# Antibody Fv mutations against a Gfo/Idh/MocA-like oxidoreductase N-terminal domain-containing protein

Target sequence: MTEQKVRWGVLATGGIAATFTADLVDLPDAEVVAVASRSAEPAKAFAERFGIPRAYGDWESLAYDDGIDVVYVATRTRRTVRRPG

Starting Fv, with heavy (HC) and light (LC) chains each numbered sequentially: VH: DVQLQESGPSLVKPSQTLSLTCSVTGDSDLGLILSWIRKFPGNRLEYMGYVTPRGSAIYNPSLKSRISITRDTSKNQYYLDLNSVTTEDTATYYCANKGLLYWGQGTLVTVSA VL: DIVLTQSPATLSVTPGNSVSLSCRASQSVRRDVHWYQQKSHESPRLLIKATSERASGIPSRFSGSGSGTDFTLSINSVETEDFGMYFCQQYRSWPWTFGGGTKLEIK

Backbone model:
Amino acid sequence: MTEQKVRWGVLATGGIAATFTADLVDLPDAEVVAVASRSAEPAKAFAERFGIPRAYGDWESLAYDDGIDVVYVATRTRRTVRRPG
Amino acid sequence: DVQLQESGPSLVKPSQTLSLTCSVTGDSDLGLILSWIRKFPGNRLEYMGYVTPRGSAIYNPSLKSRISITRDTSKNQYYLDLNSVTTEDTATYYCANKGLLYWGQGTLVTVSA
Amino acid sequence: DIVLTQSPATLSVTPGNSVSLSCRASQSVRRDVHWYQQKSHESPRLLIKATSERASGIPSRFSGSGSGTDFTLSINSVETEDFGMYFCQQYRSWPWTFGGGTKLEIK
């Protein structure tokens, strides 16, 4: 089997996001494939730090990324949102 | 500001273990997700795998159990071990971060009797 | 694994002219393609991220386009420093894979 990882997106780039992302990259069955923030530069910096291939400067773009199985919302009220399909 | 440099032998005999070191310098207090890539004669590139700051490794299935990627955080060094090599493992070996923005200079390893 | 096929294998061009390099994926990779340049005796250099975003410090004569299975790297008004190898890479599906490269050489 060449790939069976759960593909994650991370919403926001603050300390909670960084802590969660560090935990995810350590798991063999997970891959963080996208990150989004309100503007492009924080998303790009976060993506470089964690080797995340896609960085978005708006939250809506994350929702339209069909390469994501699960989104971690790293805002004041944290939640995990499972993508349909 | 992040600099990577590969080191190790340039000649390895078939059936031996190819062992390389990547030394990392520069301003990186979070640790890298460090990757190994190789370039075969004829310009074919292969993403071999990567290791996380905590030491978890993810490998290309084509290398199965022959590959080991590890790290020593106290020395800021990363290691590639490739077991049971054949002449088909002759390549230039690079270390790089996972996103492939920072690359080492590469080191040619020849596997020959 | 997703196979990336680059064409042509070699592209000869007179400096000042424009060229396009093709990368075709065996299945959809959406926009998850990077492009790299490698000059003789150098390590690869990231040129284009995510199909069309130039990496920091990359001249504007380089541009990328495409989606799905068909991707293009364009070099407008090739300069002598641009000669070398060009590789595409997909990061949609593990293991990540590279194209076989296009050699850009002086005509």

All structures and outcomes were computed predictions, and none was confirmed by experiment.

## HC Arg54Tyr and LC Arg30Gln/Trp94Tyr

HC Arg54Tyr with LC Arg30Gln/Trp94Tyr came out behind the starting design in the prediction. The candidate removed positive charges from CDR-H2 and CDR-L1 and shrank a CDR-L3 aromatic. Neither design docked convincingly, so contacts could not explain the difference.

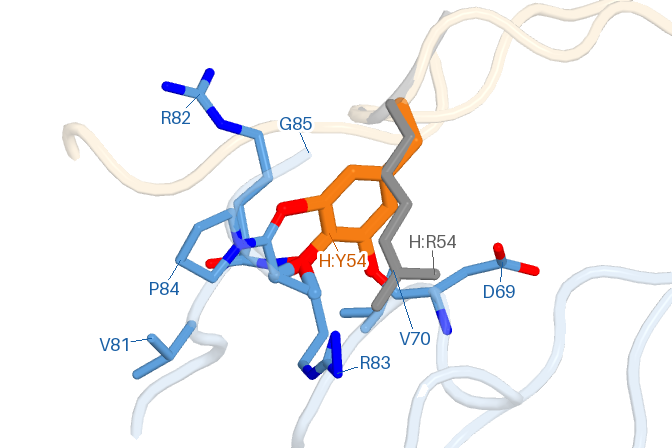
HC Arg54Tyr near target Asp69, Val70 and Val81 to Gly85, with the earlier binder overlaid on the new pose (old side chain gray, new orange, target blue). In every panel, a dashed line is a polar contact in that particular model; a bond that most other predictions lack is treated as absent in the text.

## HC Tyr50Val/Asn97Tyr and LC Arg92Asp

HC Tyr50Val/Asn97Tyr with LC Arg92Asp was expected to hurt binding. An aromatic ring left CDR-H2, another entered CDR-H3, and a CDR-L3 charge was reversed. The placement remained uncertain, and the starting design stayed the incumbent.

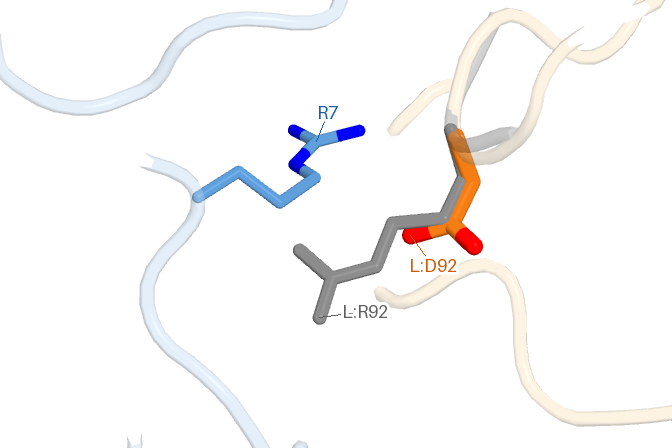
LC Arg92Asp near target Arg7, with the earlier binder overlaid on the new pose.

## HC Arg54Lys and LC Tyr91Phe/Trp96Tyr

HC Arg54Lys with LC Tyr91Phe/Trp96Tyr gave a predicted gain and became the incumbent. A defined interface appeared. HC Lys54 formed a salt bridge with target Asp23 and lay against Asp26, both on an acidic helix. In CDR-L3, Phe91 rested on target Pro53, a natural partner for an aromatic ring, and Tyr96 hydrogen-bonded to Glu31 on a target strand. The three contributions could not be separated.

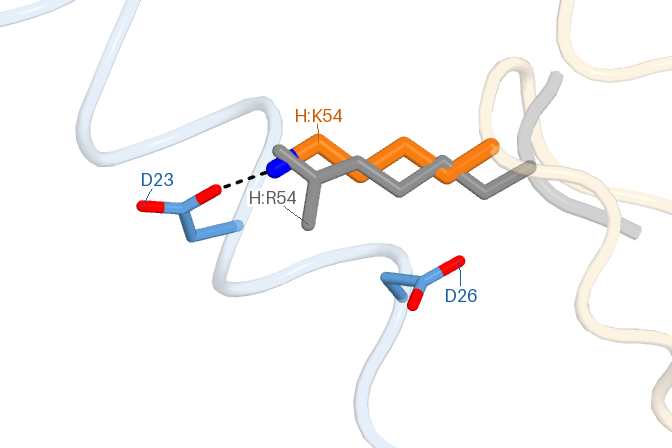
HC Arg54Lys with target Asp23 and Asp26.

## HC Pro53Tyr/Lys54Arg/Ile58Ser and LC Phe91Tyr

The candidate carrying HC Pro53Tyr/Lys54Arg/Ile58Ser and LC Phe91Tyr was expected to be a weaker binder than the incumbent. It had no reliable pose. HC Pro53 and Ile58 had made little contact, whereas the two reversions replaced residues engaging target Asp23 and Pro53. Removing the proline may also have loosened CDR-H2.

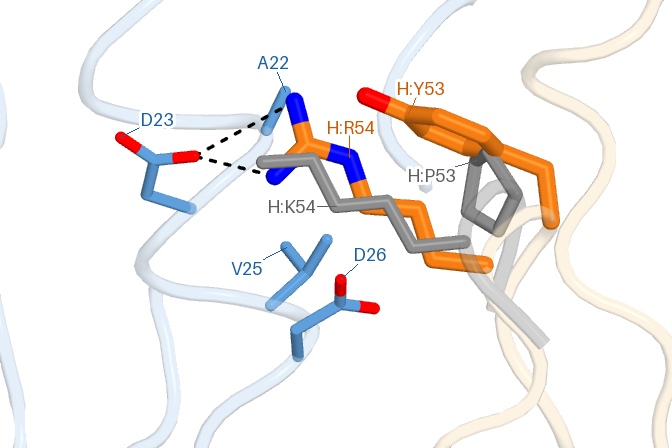
HC Pro53Tyr/Lys54Arg with target Ala22, Asp23, Val25 and Asp26.

## HC Lys54Asn and LC Ala50Tyr/Phe91Tyr/Trp94Leu

A large predicted loss followed HC Lys54Asn with LC Ala50Tyr/Phe91Tyr/Trp94Leu. Docking became uncertain. Neutral asparagine could not replace the salt bridge to target Asp23, and the LC mutations altered residues that had rested on target Arg54, Pro53 and Lys5, respectively. Any of these could have contributed.

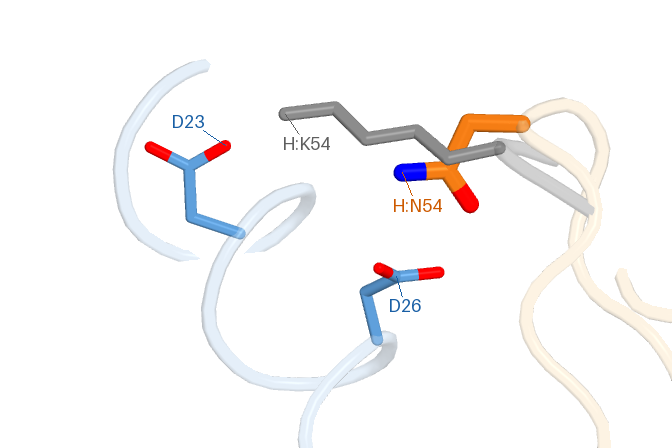
HC Lys54Asn with target Asp23 and Asp26, overlaid on the earlier pose.

## HC Ile33Val and LC Arg30Gly/Ser93Trp

HC Ile33Val with LC Arg30Gly/Ser93Trp came out about level in the prediction and was not retained. The shorter HC Val33 kept target Phe50 but lost Val25, and LC Gly30 gave up a salt bridge to target Asp66. New contacts may have compensated: LC Trp93 lay against target Thr2 and Gln4, and HC Lys98 paired with target Glu31.

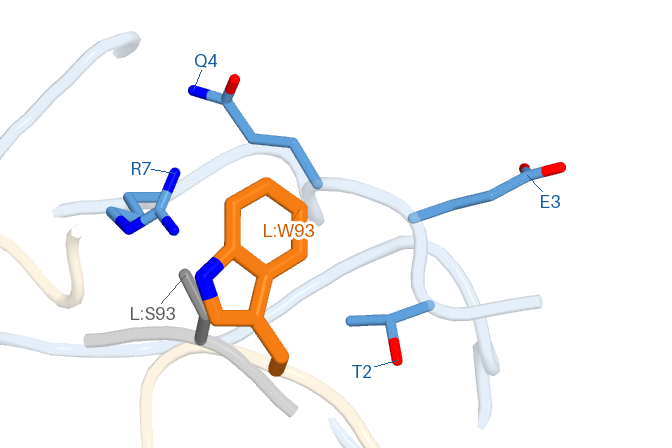
LC Ser93Trp with target Thr2, Glu3, Gln4 and Arg7.

## HC Leu32Trp

HC Leu32Trp alone left predicted binding essentially unchanged, and the incumbent stood. The CDR-H1 leucine had made no consistent contact, and the larger indole only grazed target Arg49.

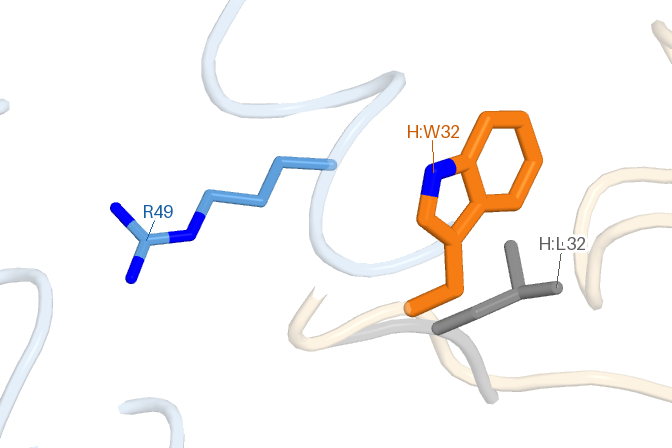
HC Leu32Trp with target Arg49.

## HC Gly31Phe/Leu32Trp/Ser56Gly and LC Arg92Phe

HC Gly31Phe/Leu32Trp/Ser56Gly with LC Arg92Phe came out ahead in the prediction, and all four mutations were carried forward. HC Phe31 covered target Ala22, Arg49 and Phe50, where glycine had offered almost nothing, and HC Pro53 now met target Ala22 and Val25. LC Phe92 kept the backbone hydrogen bond to target Arg7 while removing a close pairing of positive charges. Added burial and reduced repulsion plausibly outweighed the hydrogen bond lost between HC Ser56 and target Asp26. HC Trp32 remained peripheral.

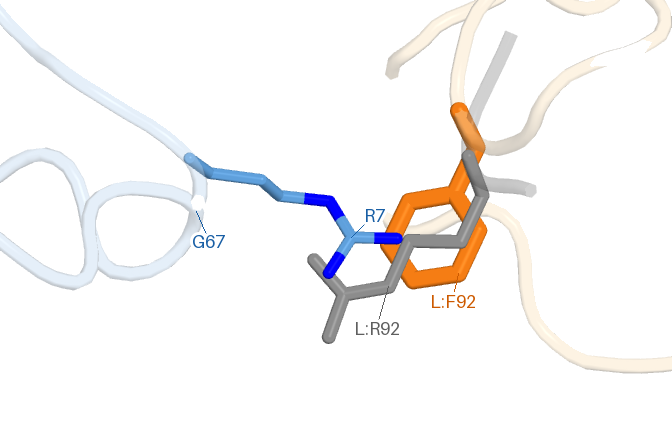
LC Arg92Phe with target Arg7 and Gly67.

## HC Gly99Ser/Leu101Phe and LC Asp32Phe/Phe91Gly

The prediction put HC Gly99Ser/Leu101Phe with LC Asp32Phe/Phe91Gly far behind the incumbent. No dependable pose remained. The LC mutations removed the acid paired with target Arg54 and the ring resting on target Pro53. Both HC mutations added bulk to CDR-H3, near target Gly51 and Glu48, where room may have been limited.

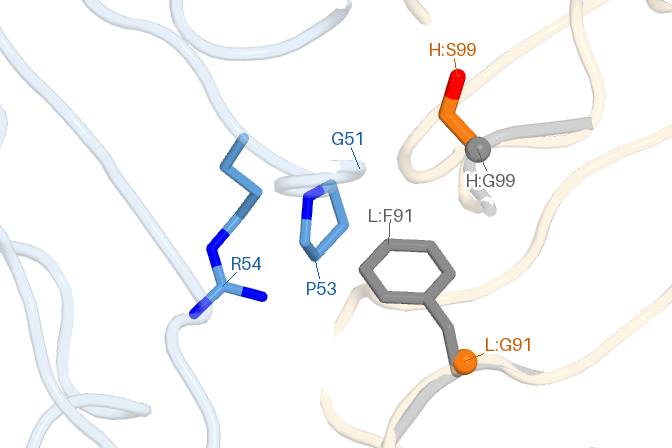
HC Gly99Ser and LC Phe91Gly with target Gly51, Pro53 and Arg54, overlaid on the earlier pose.

## HC Lys98Asn/Leu101Lys and LC Phe92Trp/Ser93Glu

HC Lys98Asn/Leu101Lys with LC Phe92Trp/Ser93Glu was expected to hurt binding severely. In the incumbent, HC Lys98 had hydrogen-bonded to the backbone of target Gly51, HC Leu101 had lain against target Glu48, and the LC pair had faced target Arg7. Although the new lysine and glutamate seemed to complement nearby target charges, the candidate could not be placed reliably.

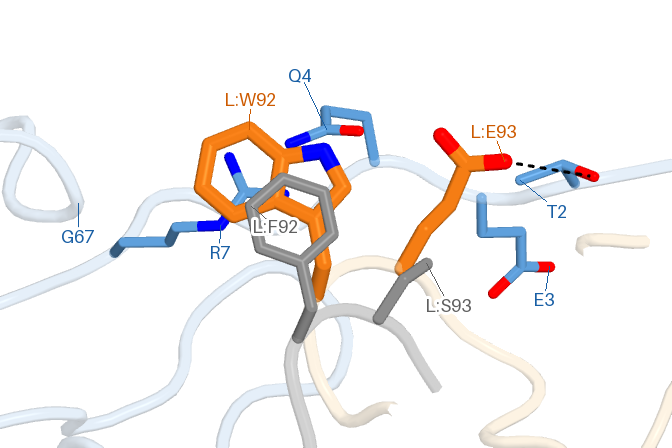
LC Phe92Trp/Ser93Glu with target Thr2, Glu3, Gln4, Arg7 and Gly67.

## HC Ile58Val/Tyr102Phe and LC Tyr96Gln

HC Ile58Val/Tyr102Phe with LC Tyr96Gln produced a large predicted loss. The pose was again uncertain. The HC changes were conservative, trimming side chains near target Pro28 and Glu48. LC Tyr96 had offered target Glu31 both a hydroxyl and a packing surface, a combination that flexible glutamine may have failed to reproduce.

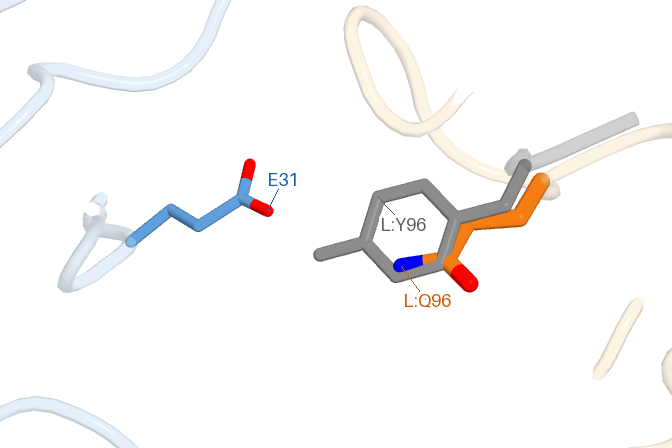
LC Tyr96Gln with target Glu31.

## HC Leu30Arg

With HC Leu30Arg alone, the candidate was expected to be a much stronger binder and became the incumbent. Leucine had made no lasting contact, whereas arginine formed a salt bridge with target Glu48 and a main-chain hydrogen bond with Arg49. HC Trp32 also bonded to the Arg49 backbone and, with HC Pro53, settled against target Phe50. The charge pair apparently seated CDR-H1 on this helix, outweighing contacts lost with target Ala22, Asp23 and Asp66.

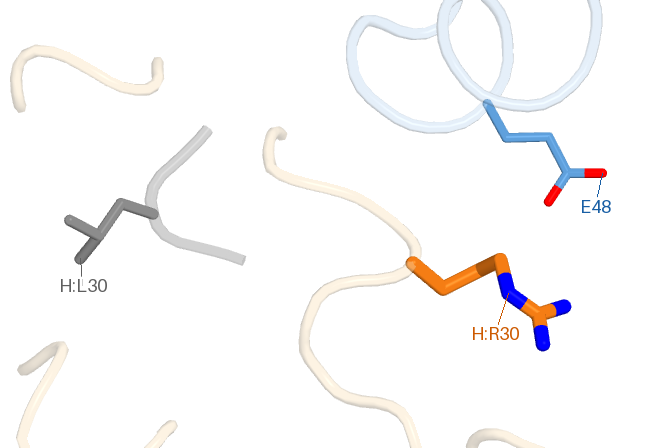
HC Leu30Arg with target Glu48, with the earlier binder overlaid on the new pose.

## HC Trp32Phe and LC Phe91Leu/Ser93Leu

HC Trp32Phe with LC Phe91Leu/Ser93Leu fell behind in the prediction. LC Leu91 still rested on target Pro53, and LC Leu93 gave up only a marginal contact. HC Phe32, however, disengaged from target Arg49 and Phe50, while HC Arg30 and Tyr102 lost hydrogen bonds to the same helix. HC Asp29 gained a salt bridge to target Arg49, and HC Phe31 reached target Ala18 and Thr19. This shift suggested that tryptophan had helped hold CDR-H1 in place.

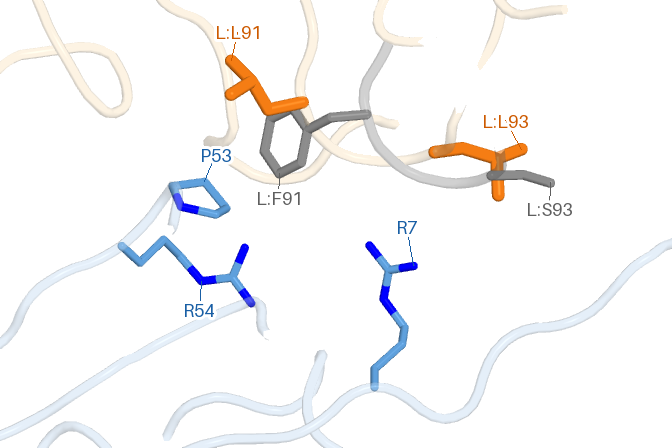
LC Phe91Leu/Ser93Leu with target Arg7, Pro53 and Arg54.

## HC Thr52Ala/Gly56Ser and LC Phe92Pro

HC Thr52Ala/Gly56Ser with LC Phe92Pro was expected to help, and this candidate became the incumbent. HC Ala52 lost threonine's hydrogen bond to target Asp26 but stayed against Val25 and Asp26, while the restored HC Ser56 bonded to Asp26 through both side chain and backbone. LC Pro92 left target Arg7 for Glu31, Val33 and Pro53. HC Tyr50 and LC Trp94 engaged target Lys5, although HC Lys98 lost its bond to target Gly51. No single mutation could be credited.

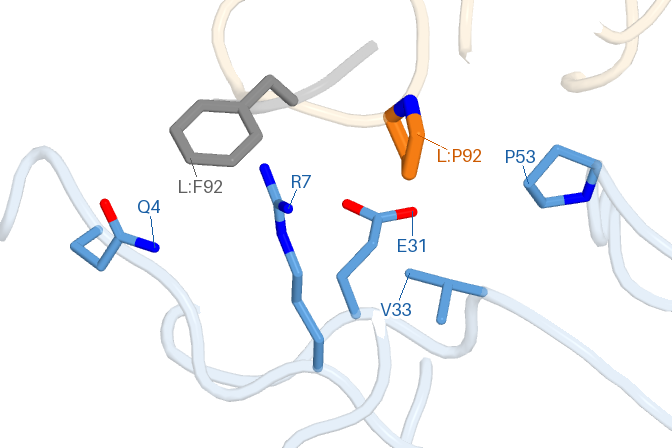
LC Phe92Pro with target Gln4, Arg7, Glu31, Val33 and Pro53.

## HC Ile33Val/Tyr102Lys and LC Phe91Arg/Tyr96Asn

A much weaker binder was expected from HC Ile33Val/Tyr102Lys with LC Phe91Arg/Tyr96Asn. It lacked a credible pose. The replaced tyrosines had hydrogen-bonded to target Glu48 and Glu31, and LC Arg91 put a charge where a ring had met target Pro53. HC Val33, tolerated in an earlier combination, seemed a less likely cause.

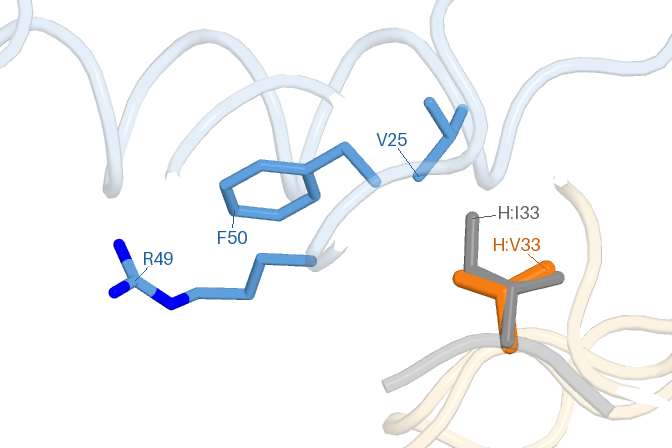
HC Ile33Val with target Val25, Arg49 and Phe50, overlaid on the earlier pose.

## HC Ala52Leu

HC Ala52Leu by itself caused a large predicted loss. Alanine had sat against target Val25 and Asp26, whereas the leucine candidate no longer docked reliably. Since threonine had also fitted here, leucine probably exceeded the space between CDR-H2 and the helix.

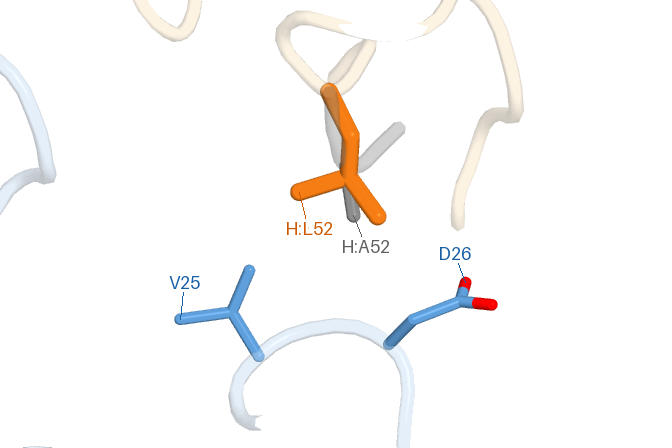
HC Ala52Leu with target Val25 and Asp26.

## HC Phe31Ala/Ser56Gly and LC Glu53Gln/Phe91Tyr

HC Phe31Ala/Ser56Gly with LC Glu53Gln/Phe91Tyr came out far behind in the prediction. HC Gly56 surrendered the hydrogen bonds to target Asp26, HC Ala31 lost a light contact with target Glu48 and Arg49, and HC Trp32 lost its backbone bond to Arg49. LC Tyr91 still met target Pro53, and LC Gln53 only brushed target Ala55. New contacts from HC Lys98 and LC Lys49 to target Gly51 through Pro53 apparently did not compensate. Because HC Gly56 had featured in an earlier predicted gain, its cost probably depended on context.

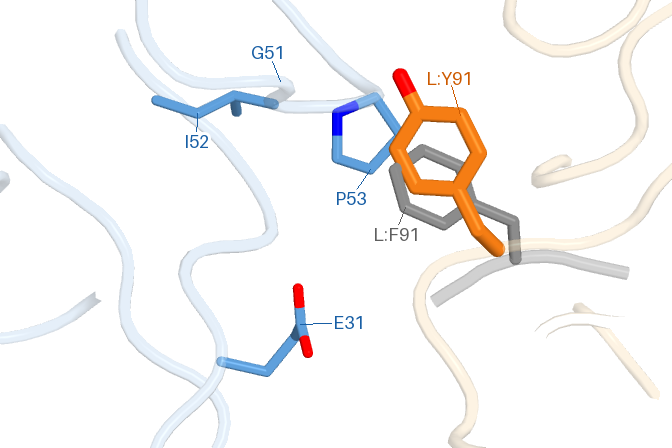
LC Phe91Tyr with target Glu31, Gly51, Ile52 and Pro53.

## Final design

The best design combined HC Leu30Arg/Gly31Phe/Leu32Trp/Thr52Ala/Arg54Lys with LC Tyr91Phe/Arg92Pro/Trp96Tyr, and HC Ser56 was back to its original identity. It had a confidently modelled interface and was expected to be a much stronger binder than the starting Fv.

Final sequence: VH: DVQLQESGPSLVKPSQTLSLTCSVTGDSDRFWILSWIRKFPGNRLEYMGYVAPKGSAIYNPSLKSRISITRDTSKNQYYLDLNSVTTEDTATYYCANKGLLYWGQGTLVTVSA VL: DIVLTQSPATLSVTPGNSVSLSCRASQSVRRDVHWYQQKSHESPRLLIKATSERASGIPSRFSGSGSGTDFTLSINSVETEDFGMYFCQQFPSWPYTFGGGTKLEIK

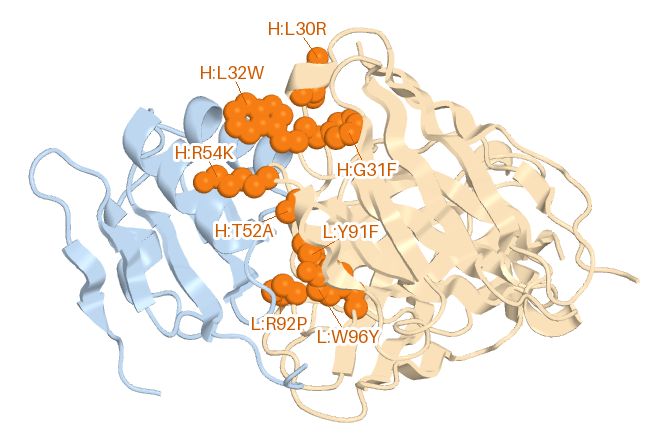
The final complex, with the target pale blue, the binder pale orange and side chains that differ from the start as orange spheres.

## What the predictions favored

On the target's acidic helix, the predictions favored HC Lys54 opposite Asp23, hydrogen bonding from HC Ser56 to Asp26, and a small residue at HC 52. Target Val25 and Phe50 suited nonpolar side chains, supplied by HC Ile33 and Pro53.

Around target Glu48 and Arg49, HC Arg30 gave the only predicted gain isolated to one mutation, although its salt bridge was not among the final model's main contacts. HC Trp32, neutral when first introduced, became part of this site alongside HC Leu101 and Tyr102.

Target Pro53 was covered by nonpolar LC Phe91 and Pro92. Nearby charges had complementary partners: HC Lys98 and LC Tyr96 for target Glu31, LC Asp32 for target Arg54, and HC Tyr50 and LC Trp94 for target Lys5.

The clearest change to avoid was added bulk at HC 52. On evidence from combined mutations only, the predictions also disfavored replacing HC Lys54, shrinking HC Trp32, placing glycine or a charge at LC 91, and exchanging LC Tyr96 for an amide side chain.